# Side-chain swaps in a minibinder against a GNAT acetyltransferase

Target sequence: MTSYTPPRALTRRDKVGKFDCGVDSLNSWFRTLALRNQESGASRTFITLDGEGRIAGFYSLSSFSIVKAEVGNAGLGMPDPTPATLIGRLAVHVDHRGQGLGVSLLRDTVERAIRVSLEIGSAAIIAHDRDESVVSFYEQFGFARLGGDRKTLMIPMGDAVATIRSLETES

Starting binder sequence: MKNFDFKNNKYFGITLKRNLKRLQKRYPGIELTDEYLDDVIKELQEKADSYPEFEKAKSKIEIIHNGLEYAHLIIAERLK

Structure prediction before any mutation:
Amino acid sequence: MTSYTPPRALTRRDKVGKFDCGVDSLNSWFRTLALRNQESGASRTFITLDGEGRIAGFYSLSSFSIVKAEVGNAGLGMPDPTPATLIGRLAVHVDHRGQGLGVSLLRDTVERAIRVSLEIGSAAIIAHDRDESVVSFYEQFGFARLGGDRKTLMIPMGDAVATIRSLETES
Amino acid sequence: MKNFDFKNNKYFGITLKRNLKRLQKRYPGIELTDEYLDDVIKELQEKADSYPEFEKAKSKIEIIHNGLEYAHLIIAERLK
Repeated sequence: MTSYTPPRALTRRDKVGKFDCGVDSLNSWFRTLALRNQESGASRTFITLDGEGRIAGFYSLSSFSIVKAEVGNAGLGMPDPTPATLIGRLAVHVDHRGQGLGVSLLRDTVERAIRVSLEIGSAAIIAHDRDESVVSFYEQFGFARLGGDRKTLMIPMGDAVATIRSLETES
Repeated sequence: MKNFDFKNNKYFGITLKRNLKRLQKRYPGIELTDEYLDDVIKELQEKADSYPEFEKAKSKIEIIHNGLEYAHLIIAERLK
């Protein structure tokens, strides 16, 4: 059974050129822009490695804000603008599909977003649907589509905490 | 989307300013004046048609996210 490392921040020493998640735009961004965006402060990218030290998957997080009027009913009770944490991208290498790694990365992403919210304040986690194959994972985790934008999903931070705690009691 | 107006989008402007304020402690060369931010946004707007990610964007939030990434890259290049 392949064991995957706990996700850690991408560094300049990591070999990104062979990563392939089967989605060309995600491959291109990861290979050419992920580190640059990390260095510019636009996002932070976290990677997991397989037993041979190859990158098996990644996700990226950014600070974001939502104008409350654009969130519809999901934004009731949130400040305006609503501070948010964006899961900008999440991908699994084609060789590592079907092993639960995508769900494991999403759980790690949500746990990290919760920790970040304790330090800088964030009312929600937002995800883009850049890869339609992962939408069901977000929905299973309690994310819901934003009213006017069918490609964007959101979970309020309190619900994210509750979901993580529920997973801990079931294990 | 070629017609997206970053300067007049509240969502883009609020997010960019908040991000840069947070980064200013690490990078003291970052300026928060309206004049500087307007100039960065002008450069972004001029270059937006050349960025292939904007042609592929499928939602306003995706366009705004891509715009923020490129605005950060413009600022990072200016700081070199």

## The site

The target was a GNAT-family acetyltransferase from Microbacteriaceae. The 80-residue binder laid its helices 1 and 4 around the target's Phe64, an aromatic residue on a strand. Helix 4 also reached the target's Arg89 and Arg130, and a stretch from Arg36 to Ala42 where a helix runs into a loop.

All structures and binding effects here came from prediction, so they are plausible estimates and not measurements. Each mutant carried swaps in the binder and was compared with the parent sequence, the best design up to that point.

## Helix 4 and its surroundings

Swapping Ala76 to Lys in helix 4 made predicted affinity fall sharply. Alanine had rested against the target's Ser40, and the mutant could not be placed reliably on the target. A long, charged side chain may have been awkward there in this sequence, though that small contact hardly explained so large a loss.

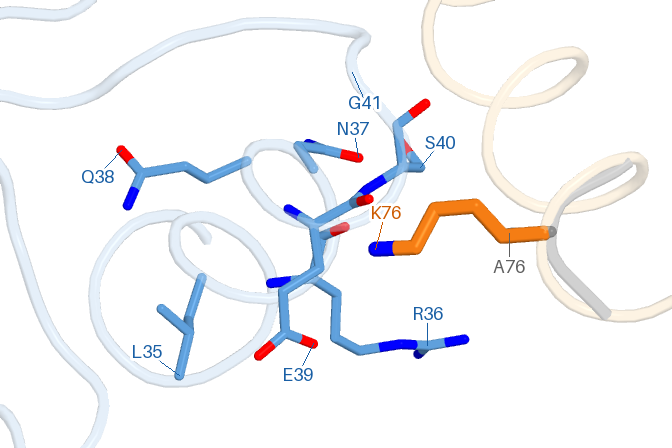
Ala76 to Lys overlaid on the parent's pose near target Glu39 and Ser40, with the old side chain gray, the new one orange and target residues blue. Each close-up shows one of several predicted models, with close polar atoms joined by dashes; the text goes by what most predictions agree on, which may be fewer bonds.

Ile64 to Val with Glu69 to Ala, both in helix 4, was predicted to be strongly deleterious, and no convincing complex emerged. Ile64 had packed against target Phe64, while Glu69 had touched target Asn37 and formed a salt bridge with target Arg89. Valine only trims a hydrophobic side chain, whereas alanine removes a charge, making the lost salt bridge the likelier cause.

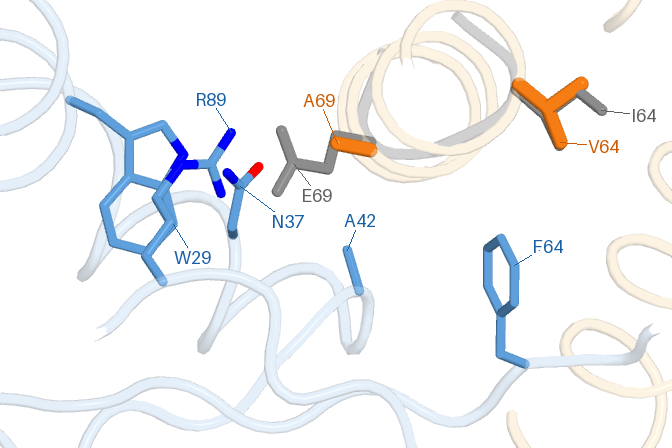
Ile64 to Val and Glu69 to Ala overlaid on the parent's pose, with target Asn37, Phe64 and Arg89.

With Glu55 to Lys, Ile64 to Val and His72 to Met, predicted affinity rose. Position 55, in helix 3, had no lasting target contact either way. Val64 still packed on target Phe64, pointing further to Glu69 in the previous failure. In helix 4, Met72 gave up histidine's hydrogen bond to the backbone of target Ser40 but lay against that residue and Ala42, a reasonable setting for a flexible, nonpolar side chain.

Elsewhere, the binder's Arg26, Tyr27 and His65 gained hydrogen bonds to the target's Glu39 backbone, Ser40 backbone and His128, respectively. No single swap could be credited, and all three passed into the new parent sequence.

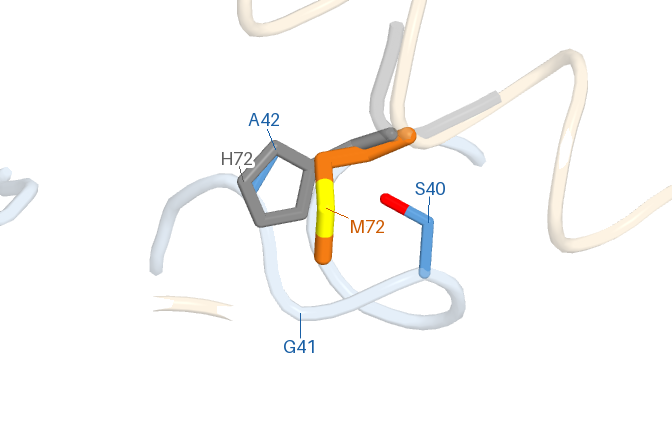
His72 to Met beside target Ser40, Gly41 and Ala42.

A steep fall in predicted affinity followed Glu53 to Thr with Leu73 to Ala, leaving the binding mode uncertain. Glu53, in helix 3, had grazed target Trp29 and Leu33, and Leu73, in helix 4, had packed on target Arg36. Arginine's aliphatic stem offers a surface that leucine can cover and alanine may not reach, although either swap could have been responsible.

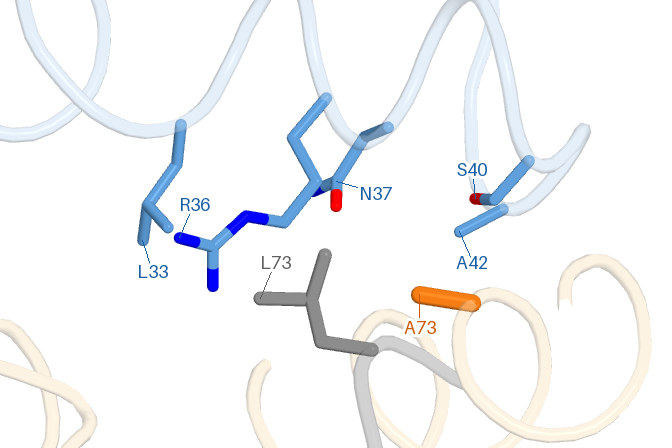
Leu73 to Ala near target Leu33, Arg36 and Asn37.

Glu69 to Arg, on its own, was predicted to be highly deleterious. The parent's glutamate had hydrogen-bonded to target Trp29 and Asn37 as well as pairing with target Arg89. The mutant found no dependable pose, probably because arginine brought a positive charge to a spot suited to a negative hydrogen-bond acceptor.

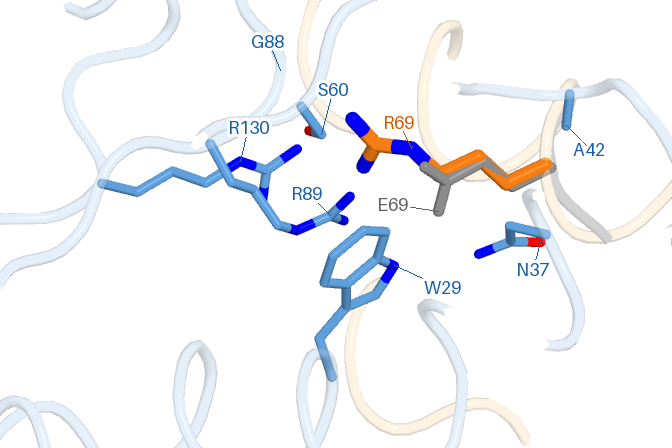
Glu69 to Arg overlaid on the parent's pose, among target Trp29, Asn37 and Arg89.

Shortening Glu62 to Asp in helix 4 was predicted to be neutral, so the parent sequence stood. Aspartate kept the salt bridge to target Arg130 and the contact with target His128. Packing against Arg130 disappeared, as did its hydrogen bond with binder His65, while binder Ile61 gained contact with His128. Either length of acidic side chain appeared to serve.

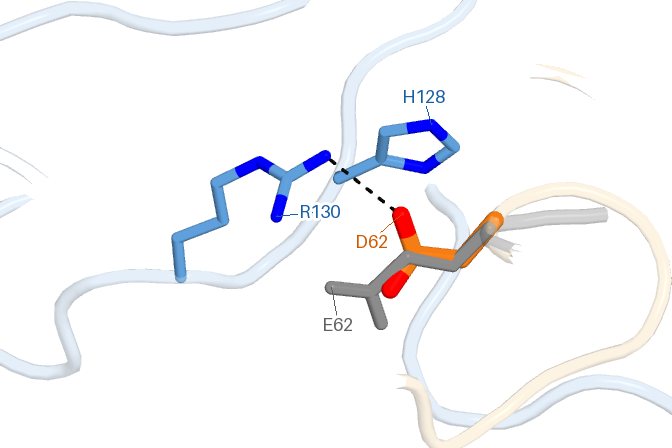
Glu62 to Asp beside target His128 and Arg130.

Combining Leu23 to Phe, Ile63 to Ala and Ala76 to Lys lowered predicted affinity greatly, and no trustworthy complex was obtained. Leu23, in helix 1, had packed on target Gly41, where an aromatic ring might be too bulky. Ile63, in helix 4, had no regular target contact. Since Lys76, next to target Ser40, had already fared badly alone, the other swaps could not be judged.

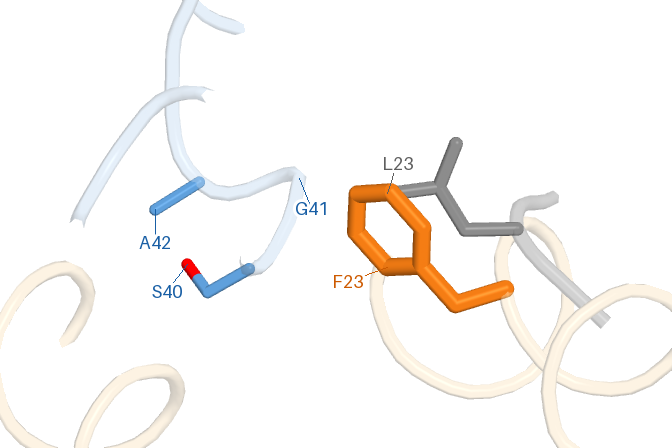
Leu23 to Phe overlaid on the parent's pose, near target Ser40, Gly41 and Ala42.

## The loops and flanking helices

Ser59 to Tyr, in the loop before helix 4, caused a large drop in predicted affinity. Serine had hydrogen-bonded to target Asp149, and the mutant had no well-defined placement. Tyrosine also carries a hydroxyl, but at the far end of a ring, so the position plausibly needed something compact.

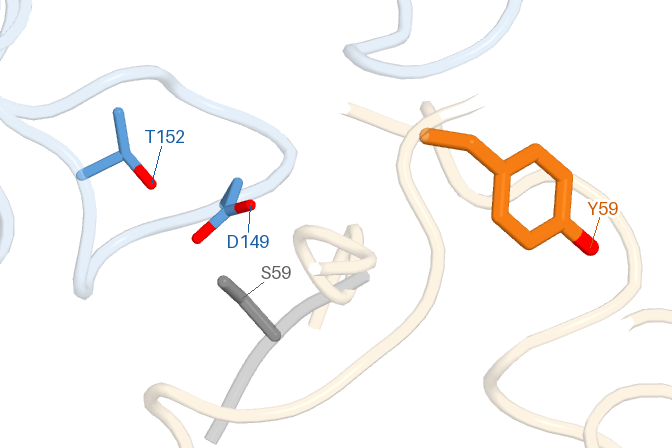
Ser59 to Tyr overlaid on the parent's pose, beside target Asp149 and Thr152.

Predicted affinity held about level with Tyr11 to Ser and Tyr27 to Thr, and neither swap was kept. Tyr11, in helix 1, had covered target Ile66, Val67 and Glu70, while Tyr27, in the following loop, had bonded to the backbone of target Ser40. Neither smaller residue maintained contact. Other helix 1 contacts were lost too, but binder Arg18 now met target Pro81, and binder Asn19 reached target Phe64 and the Ser65 backbone, perhaps in compensation.

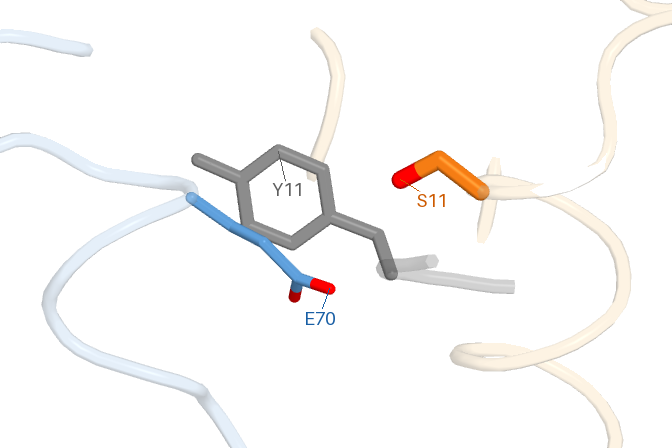
Tyr11 to Ser near target Glu70, with the parent laid onto the mutant's pose.

The pairing of Lys58 to Arg with Glu69 to Leu was predicted to be severely deleterious and gave no credible arrangement on the target. Lys58, in the loop, had packed on target Lys151, and its swap preserved the charge. Leucine at 69 could neither pair with target Arg89 nor accept hydrogen bonds from target Trp29 and Asn37. Alongside the alanine and arginine results, this suggested a need for the carboxylate.

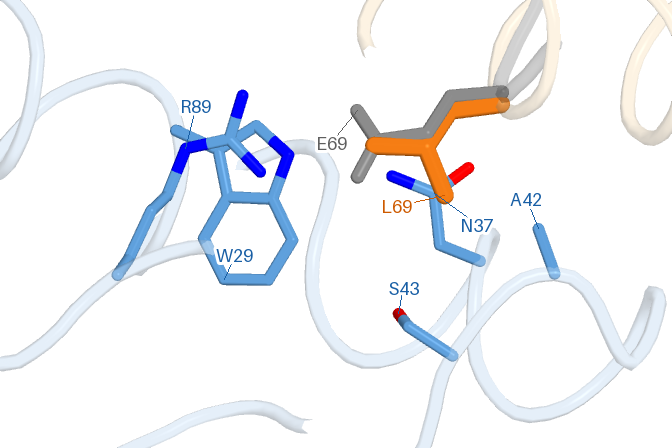
Glu69 to Leu overlaid on the parent's pose, with target Trp29, Asn37 and Arg89.

Asp39 to Ser with Lys56 to Asp was predicted to be beneficial. Position 39, in helix 2, stayed clear of the target. In helix 3, lysine had made no persistent contact, but Asp56 hydrogen-bonded to target Ser25, whose hydroxyl is a natural partner for a carboxylate. Binder His65 gained a bond to target Ser62 and lost packing on target His128, and the loop's Lys58 and Ser59 contacts lapsed. Asp56 was the more visible explanation but was not tested alone. Both swaps were carried forward.

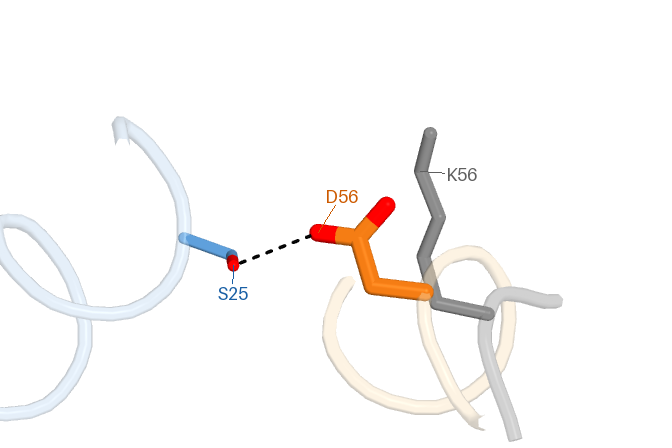
Lys56 to Asp beside target Ser25.

## Helix 1 and the edges of the site

When Asn19 was swapped to Gly in helix 1, predicted affinity fell. Asparagine had only brushed target Ser63, and glycine made no stable contact. The binder's Lys58 and Ser59 contacts returned, but its Lys10 lost target Val67 and its Tyr11 lost target Phe64 and Ile66. Glycine favors flexibility and may have loosened the helix.

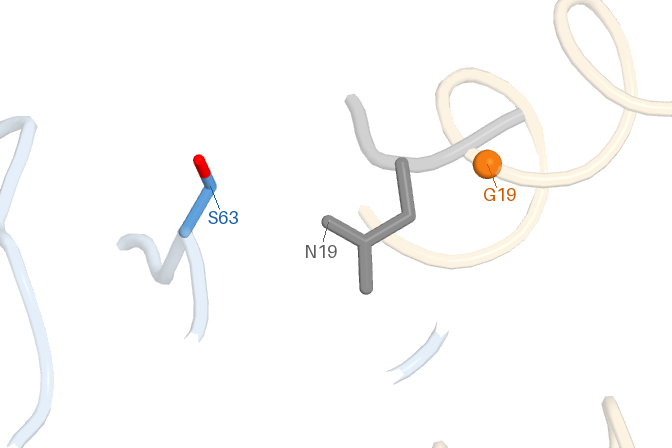
Asn19 to Gly near target Ser63.

Arg26 to Gln together with Asn66 to Val raised predicted affinity, and this mutant became the parent sequence. Gln26, in helix 1, preserved the hydrogen bond to the backbone of target Glu39, so that bond needed no positive charge. Val66, in helix 4, only skimmed target Arg89, to which asparagine had hydrogen-bonded. Binder His65 regained packing on target His128 but lost its bond to target Ser62, and binder Glu69 lost its bond to target Asn37. These contacts did not account for the gain.

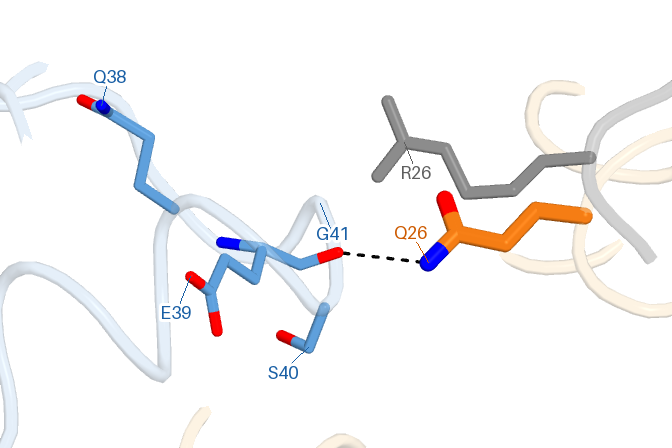
Arg26 to Gln beside target Gln38, Glu39, Ser40 and Gly41.

Tyr11 to His, Ile14 to Gln and Tyr70 to Lys together sent predicted affinity far down, with no reliable pose. In helix 1, Tyr11 had packed on target Phe64, Ile66, Val67 and Val71, and Ile14 on target Pro81. Tyr70, in helix 4, had lightly touched target Leu33. All three swaps put more polar groups against nonpolar surfaces. Serine had been tolerated at 11 in an earlier mutant, so suspicion leaned toward the other swaps or the combination.

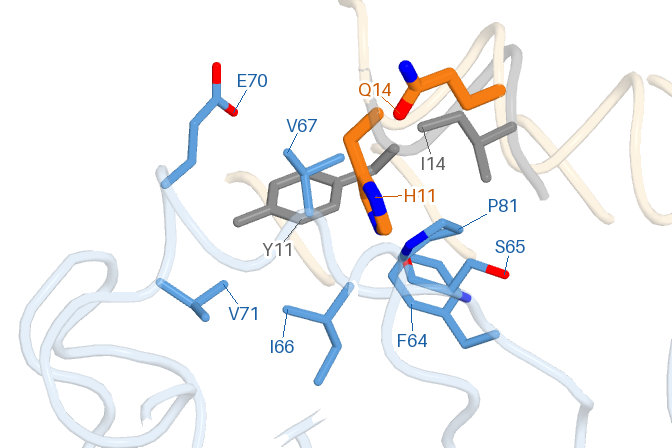
Tyr11 to His and Ile14 to Gln overlaid on the parent's pose, with target Phe64, Ile66, Val67 and Pro81.

Ile14 to Asn with Ser59 to Arg was predicted to be very deleterious, and its position on the target was unresolved. Ile14 had covered target Pro81, whose nonpolar ring is a poor match for an amide. Ser59 had lain against target Lys151, where arginine would add both bulk and like charge. Either explanation fitted the earlier results at these positions.

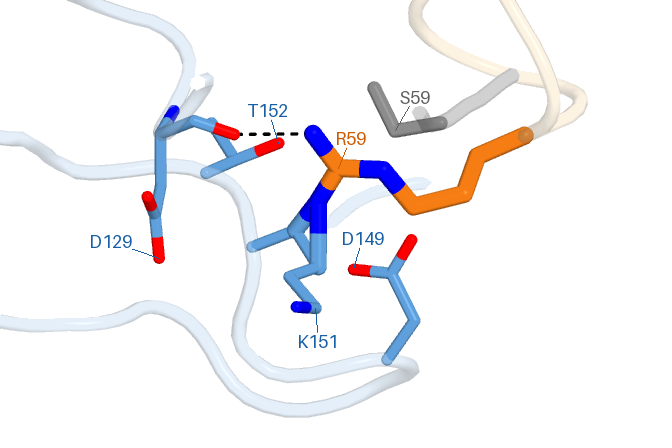
Ser59 to Arg near target Asp149, Lys151 and Thr152.

Predicted affinity rose with Phe12 to Leu in helix 1, and the swap was retained. Neither residue contacted the target consistently. However, binder Arg18 traded its hydrogen bond with target Ser65 for bonds to target Ser63 and the Gly121 backbone, and binder Asn19 bonded to the backbone of Ser63. Binder Tyr11 left target Phe64. The smaller side chain probably acted indirectly, letting helix 1 settle differently.

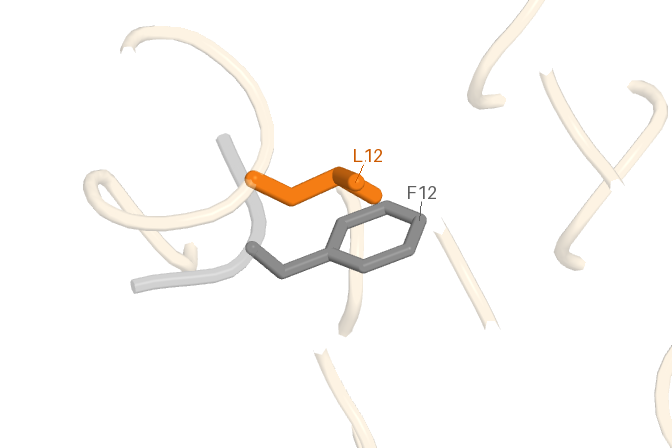
Phe12 to Leu, with no target residue close enough to be drawn.

Arg22 to Ala with Ala76 to Lys came out neutral in prediction and was not adopted. Arg22, in helix 1, had bonded to the backbone of target Gly41 and packed on target Ile120, and alanine did neither. Lys76 packed on target Glu39 and Ser40, where alanine had only skimmed Ser40. Gain and loss may have cancelled. Lysine's earlier failures evidently depended on the surrounding sequence, which now included both the retained swaps and Ala22.

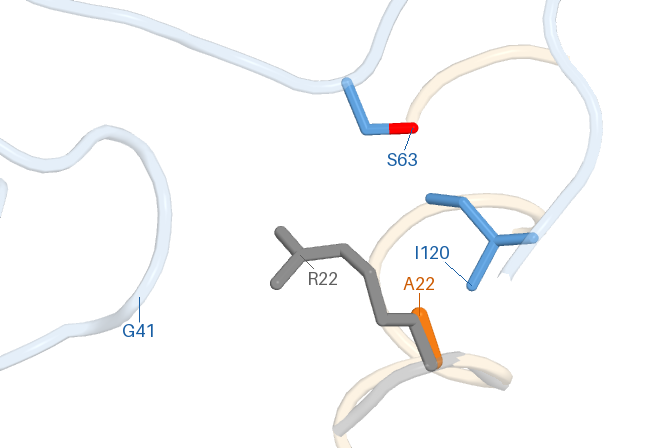
Arg22 to Ala near target Gly41, Ser63 and Ile120.

## The assembled interface

The best design was the Phe12 to Leu mutant, which also carried Gln26, Ser39, Lys55, Asp56, Val64, Val66 and Met72. Its interface was modelled with confidence, and its predicted affinity was far above that of the starting binder.

Final binder sequence: MKNFDFKNNKYLGITLKRNLKRLQKQYPGIELTDEYLDSVIKELQEKADSYPEFKDAKSKIEIVHVGLEYAMLIIAERLK

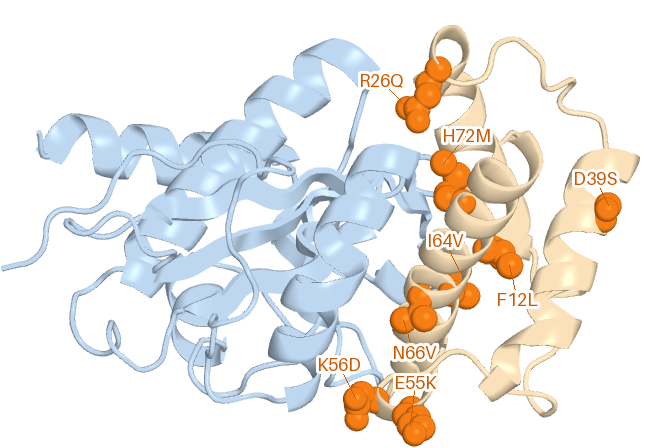
The final complex, with the target pale blue, the binder pale orange and side chains that differ from the start as orange spheres.

## What this target wants

The predictions favored nonpolar cover for target Phe64, supplied by the binder's Ile61, Val64 and Leu68 with help from Thr15 and His65. They also favored acidic partners for the target's arginines: glutamate at binder position 69 for Arg89, and glutamate or aspartate at 62 for Arg130. Every mutant that replaced Glu69 fared far worse.

Along helix 1, the favored arrangement had Arg18 and Asn19 hydrogen-bonding around target Ser63, with the smaller Leu12 away from the interface. Evidence from combined swaps more tentatively supported hydrophobic side chains at binder positions 14, 72 and 73, facing target Pro81, Ala42 and Arg36, and aspartate at 56 near target Ser25.

The predictions argued against losing the charge at binder position 69, placing bulk at 59 or glycine at 19, and probably against polar residues at 14. Lysine at 76 was a risk that had to be judged in the context of the whole sequence.